The target is a bacterial protein annotated as containing a C-terminal domain like that of the endonuclease subunit of the type I restriction enzyme HindI.

Target sequence: MENGMVMEENAFYDALASHDTAEHVLGDDTLKIIAHELTQSIKENMSIDWNLCESARAKMRVIVRRLLKKYGYPPEISKQAVETVIEQAELMSEQLAMEL

The binder is a nanobody, numbered sequentially along the chain rather than by an antibody scheme.

Starting sequence: QLQLVESGGGLVQPGGSLRLSCEASGFTFDIIFSAWYRQAPGKQRELVAFITDTGNTSYADSVKGRFTISRDNAKNTVYLQMNSLRPEDTAIYYCAKMSPGYYGPGPWYWGKGTPVTVSS

In silico complex, binder last:
Amino acid sequence: MENGMVMEENAFYDALASHDTAEHVLGDDTLKIIAHELTQSIKENMSIDWNLCESARAKMRVIVRRLLKKYGYPPEISKQAVETVIEQAELMSEQLAMEL
Amino acid sequence: QLQLVESGGGLVQPGGSLRLSCEASGFTFDIIFSAWYRQAPGKQRELVAFITDTGNTSYADSVKGRFTISRDNAKNTVYLQMNSLRPEDTAIYYCAKMSPGYYGPGPWYWGKGTPVTVSS
């Protein structure tokens, strides 16, 4: 479905789908949509040094949490999913810094 | 009454173009996701393209560069511009929309579909 962002988008998808409840409640297509939206939103709000600034990390958590709520991600597993998504965003930021 | 009505399908030769339209009526609540799906005979329905309420779009690899999804909110209409059509694009094309959820996924809404045939 996606172009050069497949690996990053897949990582966010895997984070979201790590709980059986998520796929059962939402279905595969909805999880893919969320992963795509997360990838776009994170890249739009990422700076080279975003992971060094506590306020930028807090903003990122708000963005992720709002997207999960918007698409109906189960609230009982959302906290864990937010932290896993943030960990993936940190890896993406490290990869971008290495390429500069 | 909530309705999604697809139009613009038909018979076209390979390399040709079609523009599909999905007109929505009766929706008095937010739609956060609009999409085109297609189903060829004997195959499962597949996501072709989507556009979100913030304007983000995505395309299946098989149509990327050839198809463009867009919307006109004043007309409550979503479009799929299909260029460089191939026989493998032959399918019934469905409009789908999703509204936001509060305690789980929001409801999905589907049109009845518009057939597209790409053949010599």

The site is mostly helical, mixing the target's hydrophobic V25, L26, I33 and Y71 with its polar or charged D29, H36, E37, Q40 and K70. At the start, the binder's CDR1 loop lies against target I33, K70 and Y71, CDR2 gathers around target H36 and E37, and CDR3 reaches target V25, L26, I33 and Y71. All structures and effects described here come from a prediction model rather than measurement, and real binding may differ.

## Step 1: G101->E

Binder G101, in CDR3, has no consistent contact with the target. With G101->E in place, predicted binding is weaker than for the reference, the best design so far, which here is the starting sequence. The variant has no reliable pose to inspect. The loop may need glycine's flexibility, or may tolerate a negative charge poorly.

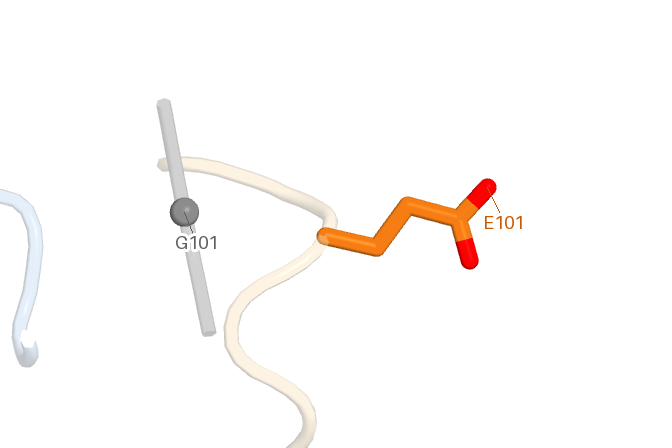
G101->E laid onto the earlier design's pose, with the old side chain gray and the new one orange; target residues, blue in close-ups, are too distant to appear here. Each close-up shows one of several predicted models, with close polar atoms joined by dashes; the text counts only contacts that most of the models share.

## Step 2: M98->I

M98 in the binder's CDR3 rests against target Y71. Adding M98->I should make binding weaker, so methionine stays. The model cannot place this variant with confidence. Both residues are hydrophobic, which suggests that shape matters: the shorter, branched isoleucine may not reach the ring as flexible methionine does.

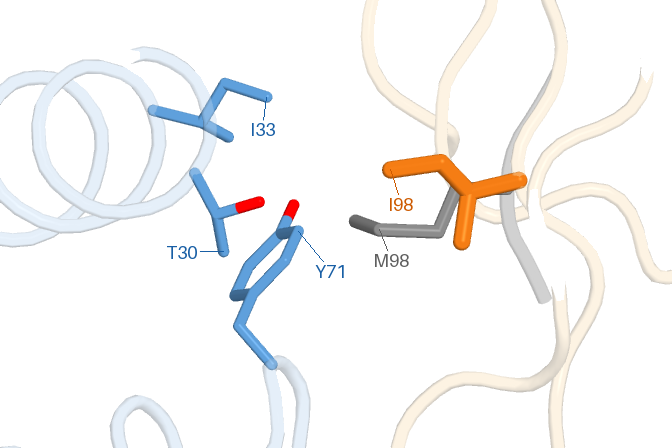
M98->I with target T30, I33 and Y71.

## Step 3: P105->L

The P105->L variant is built from the reference, replacing a CDR3 proline that touches target V25 and L26. It is predicted to be a much weaker binder and is dropped. Leucine's contacts are uncertain. It would suit these nonpolar neighbours chemically, so its extra bulk or the loss of proline's backbone constraint is the likelier problem.

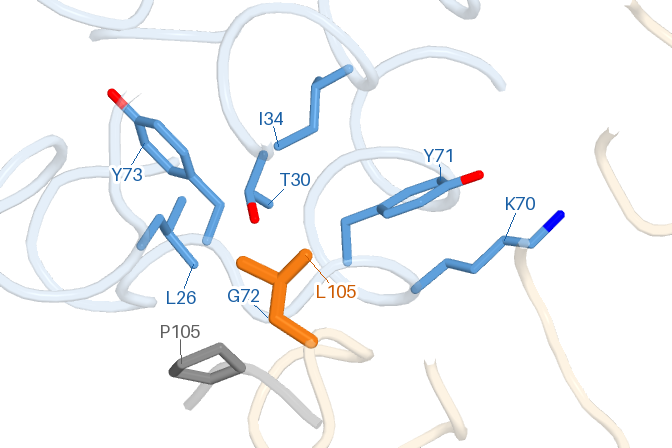
P105->L laid onto the earlier pose, with target residues including L26, T30 and Y71.

## Step 4: I32->F

Binder I32, in CDR1, sits against target K70 and Y71. Where I32->F is made, modelled affinity slips, and the reference stands. No dependable pose emerges, but an aromatic ring may be too large for the space that isoleucine fills.

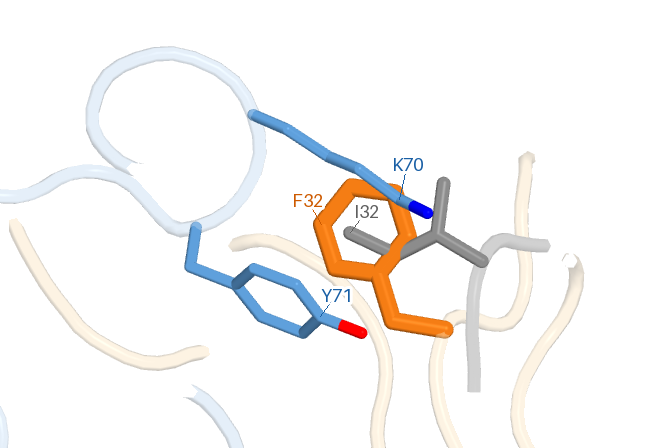
I32->F beside target K70 and Y71.

## Step 5: N56->D

N56 in the binder's CDR2 hydrogen-bonds to target E37 and leans on target Q40. With N56->D in place, binding is predicted to be far weaker than for the reference, so asparagine is kept. The new geometry is unresolved. Aspartate is nearly the same size, but it trades a hydrogen-bond donor for a negative charge, which probably repels target E37.

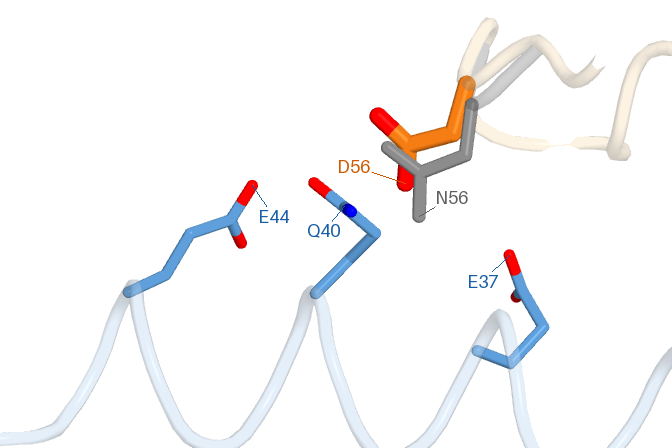
N56->D laid onto the earlier pose, with target E37, Q40 and E44.

## Step 6: T52->V

Binder T52, also in CDR2, both touches target E37 and hydrogen-bonds to it. Adding T52->V should leave binding about the same, and the reference keeps threonine. Valine has a methyl in place of the hydroxyl, so it loses the hydrogen bond while staying against E37. The fit of a small side chain seems to matter more than this particular bond.

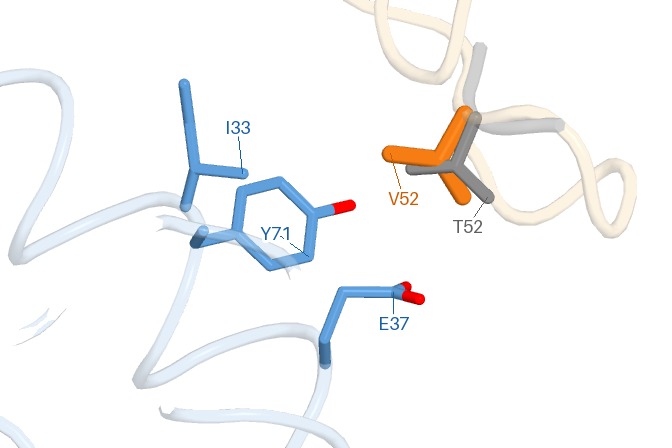
T52->V with target I33, E37 and Y71.

## Step 7: T52->Y

The T52->Y variant replaces the same threonine, with its hydrogen bond and close contact to target E37. It is computed to be a weaker binder than the reference and is set aside. Its placement is uncertain. Since valine is tolerated without the hydrogen bond, crowding by the large ring is the more plausible cause.

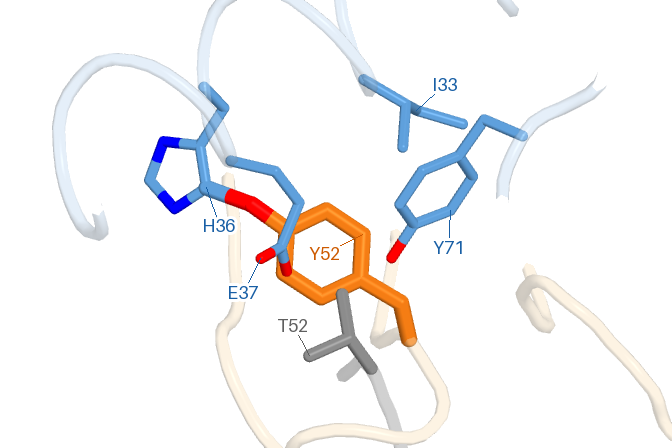
T52->Y with target I33, H36, E37 and Y71.

## Step 8: G106->P

Binder G106, in CDR3, makes no lasting contact with the target. Where G106->P is made, predicted affinity climbs sharply, and this variant becomes the reference.

The new proline lies against target L26 and Y71, while binder P105 gives up its contact with L26. Elsewhere, binder T54 gains a hydrogen bond to target E37, binder G101 forms a backbone-to-backbone hydrogen bond with target K70, and binder Y102 meets target K69. Proline probably helps by adding nonpolar surface and by holding a flexible loop in a shape that suits the site.

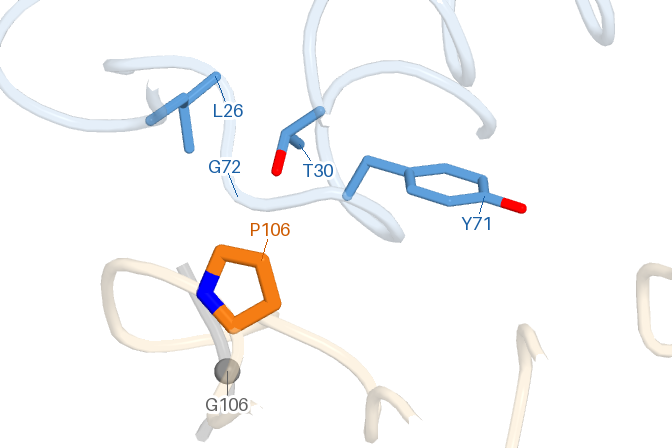
G106->P with target L26, T30, Y71 and G72.

## Step 9: P106->K

Binder P106 now touches target L26 and Y71. With P106->K in place, binding is expected to be far weaker than for the reference, which is retained. The model finds no convincing arrangement. Lysine frees the backbone and brings a charge to a largely nonpolar patch, and either could be costly.

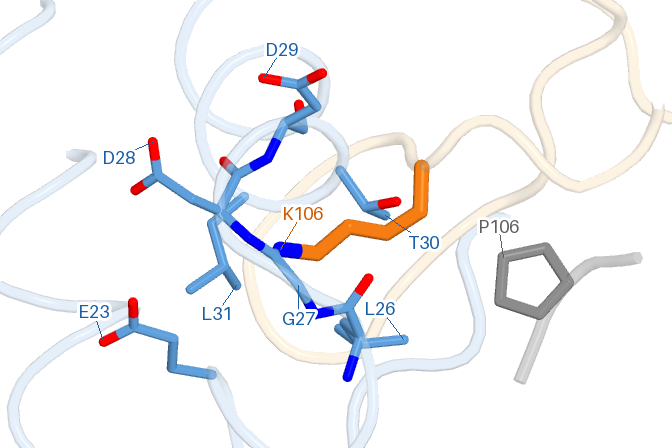
P106->K laid onto the earlier pose, with target residues including L26, D29 and T30.

## Step 10: P106->W

This mutation puts tryptophan in place of the same proline next to target L26 and Y71. Adding P106->W should make binding much weaker, so proline stays. There are no trustworthy contacts to read. Hydrophobicity alone is apparently not enough, which points to proline's compactness or rigidity.

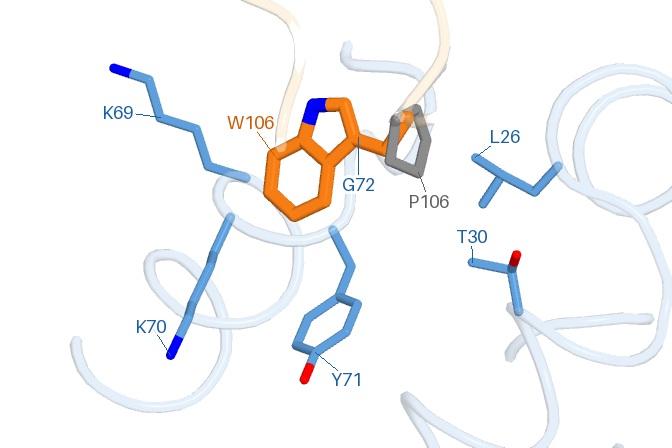
P106->W laid onto the earlier pose, with target residues including L26, K70 and Y71.

## Step 11: P100->Y

The P100->Y variant is built from the reference, changing a CDR3 proline that only grazes target K70. It is predicted to be neither clearly stronger nor weaker, and is not carried forward.

Tyrosine makes fuller contact with target K70, but the hydrogen bonds from binder T54 and G101 disappear, as does the contact between binder Y102 and target K69. Gains and losses may cancel, or those contacts may contribute little to the improvement in step 8.

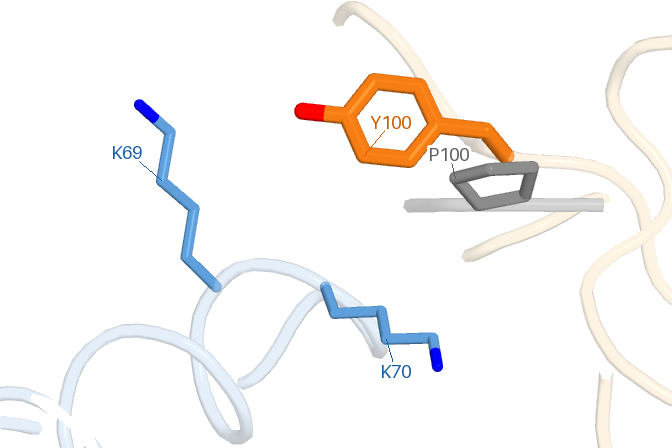
P100->Y with target K69 and K70.

## Step 12: I32->Y

In the reference, binder I32 still rests on target K70 and Y71. Where I32->Y is made, computed affinity falls steeply, and isoleucine is kept. The pose is again unreliable. Phenylalanine and tyrosine both fare poorly here, consistent with too little room for a ring. They are tested against different references, so the larger drop cannot be assigned to the hydroxyl.

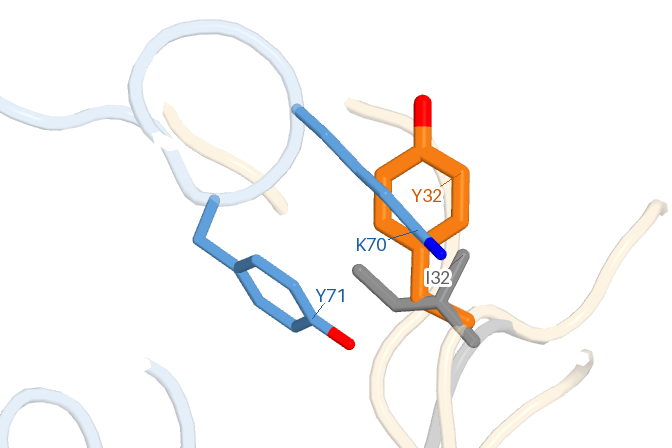
I32->Y beside target K70 and Y71.

## Step 13: T54->Q

Binder T54, in CDR2, hydrogen-bonds to target E37. With T54->Q in place, predicted binding is about the same as for the reference, which stays unchanged. Glutamine loses the bond and only brushes target E37 and K70. As in step 11, this hydrogen bond appears dispensable.

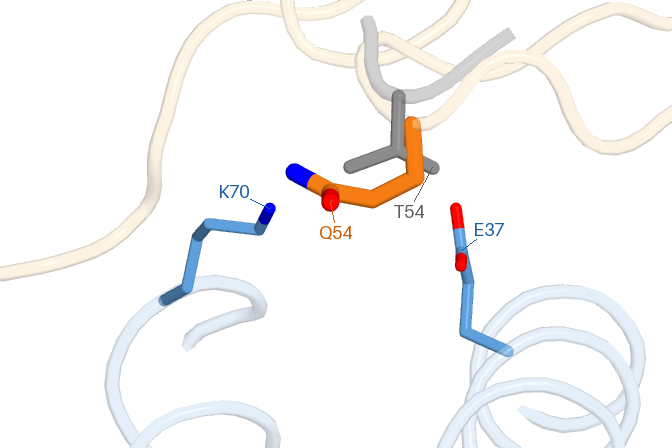
T54->Q with target E37 and K70.

## Step 14: F33->L

F33 in the binder's CDR1 presses against target I33. Adding F33->L should make binding tighter, and the variant, which also carries G106->P, becomes the reference. Leucine keeps the contact with target I33, while binder P106 no longer touches target L26. These contacts do not explain the gain, though a smaller aliphatic side chain may settle more easily into the interface.

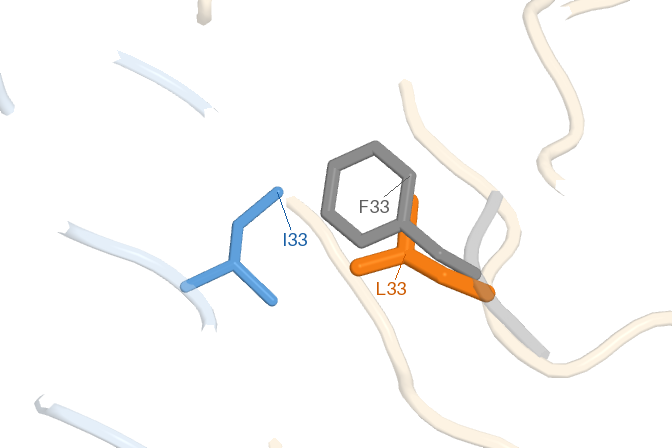
F33->L on the binder, with target I33.

## Step 15: P106->Y

The P106->Y variant is built from the new reference, where the proline lies against target Y71. It is predicted to be by far the weaker binder and is discarded. No firm pose is available. Glycine, lysine, tryptophan and tyrosine all rank well below proline, which supports the idea that its small, constrained ring shapes CDR3.

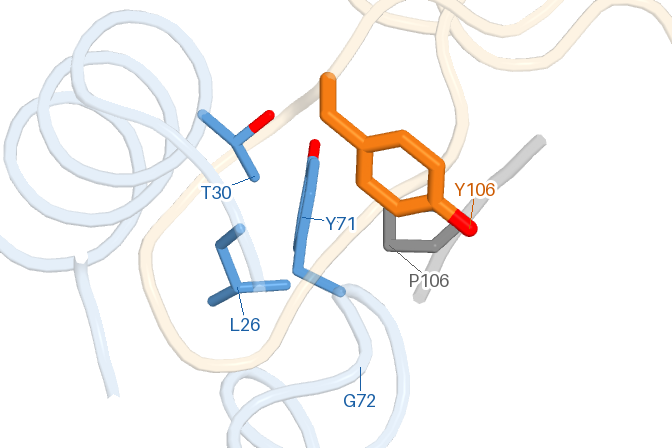
P106->Y laid onto the earlier pose, with target L26, T30, Y71 and G72.

## Step 16: P100->N

Binder P100 makes only glancing contact with target K70. Where P100->N is made, modelled affinity is roughly preserved, and the reference keeps proline. Asparagine touches K70 just as lightly. With tyrosine also tolerated, this position seems peripheral, with no special need for proline.

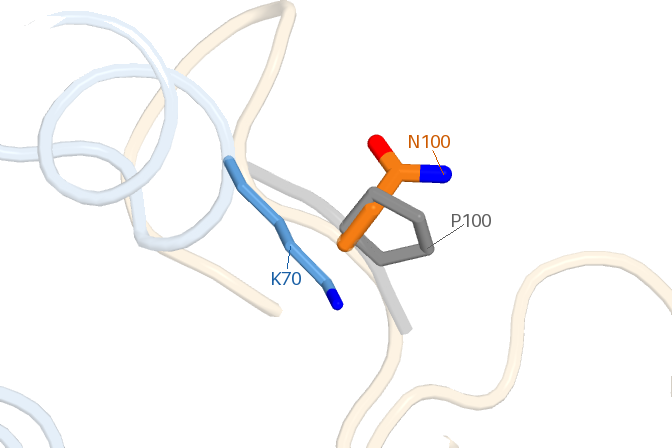
P100->N with target K70.

## The best-ranked design

The best design overall carries G106->P and F33->L. It is predicted to bind far better than the start, and its modelled interface is moderately confident.

Final sequence: QLQLVESGGGLVQPGGSLRLSCEASGFTFDIILSAWYRQAPGKQRELVAFITDTGNTSYADSVKGRFTISRDNAKNTVYLQMNSLRPEDTAIYYCAKMSPGYYGPPPWYWGKGTPVTVSS

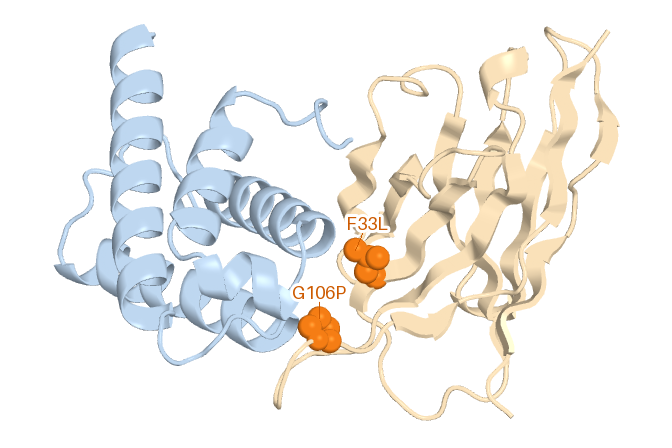
The whole final complex, with the target pale blue, the binder pale orange and the side chains that differ from the start as orange spheres.

## What the target wants from a binder

The predictions favor nonpolar side chains of well-matched size around target I33 and Y71. On the binder, that means isoleucine over an aromatic residue at 32, leucine over phenylalanine at 33, and methionine over isoleucine at 98. In CDR3 they strongly favor proline at both 105 and 106, against target V25 and Y71 respectively, probably for loop shape as well as contact. Glycine is preferred to glutamate at binder position 101.

Facing target E37, they favor the neutral hydrogen-bond donor N56 and a small residue, threonine or valine, at binder position 52. Binder positions 54 and 100 accept the substitutions tried. The modelled interface also includes binder F50 and W108 on target I33, binder Y37 and L47 on target D29, binder T57 and S58 at target H36, and a salt bridge from binder D53 to target K70, although D53 also lies near the like-charged target E37. None of these is mutated, so their importance is untested.

The changes the predictions advise against are aromatic rings at binder positions 32 and 52, a negative charge at 56, and replacement of either P105 or P106.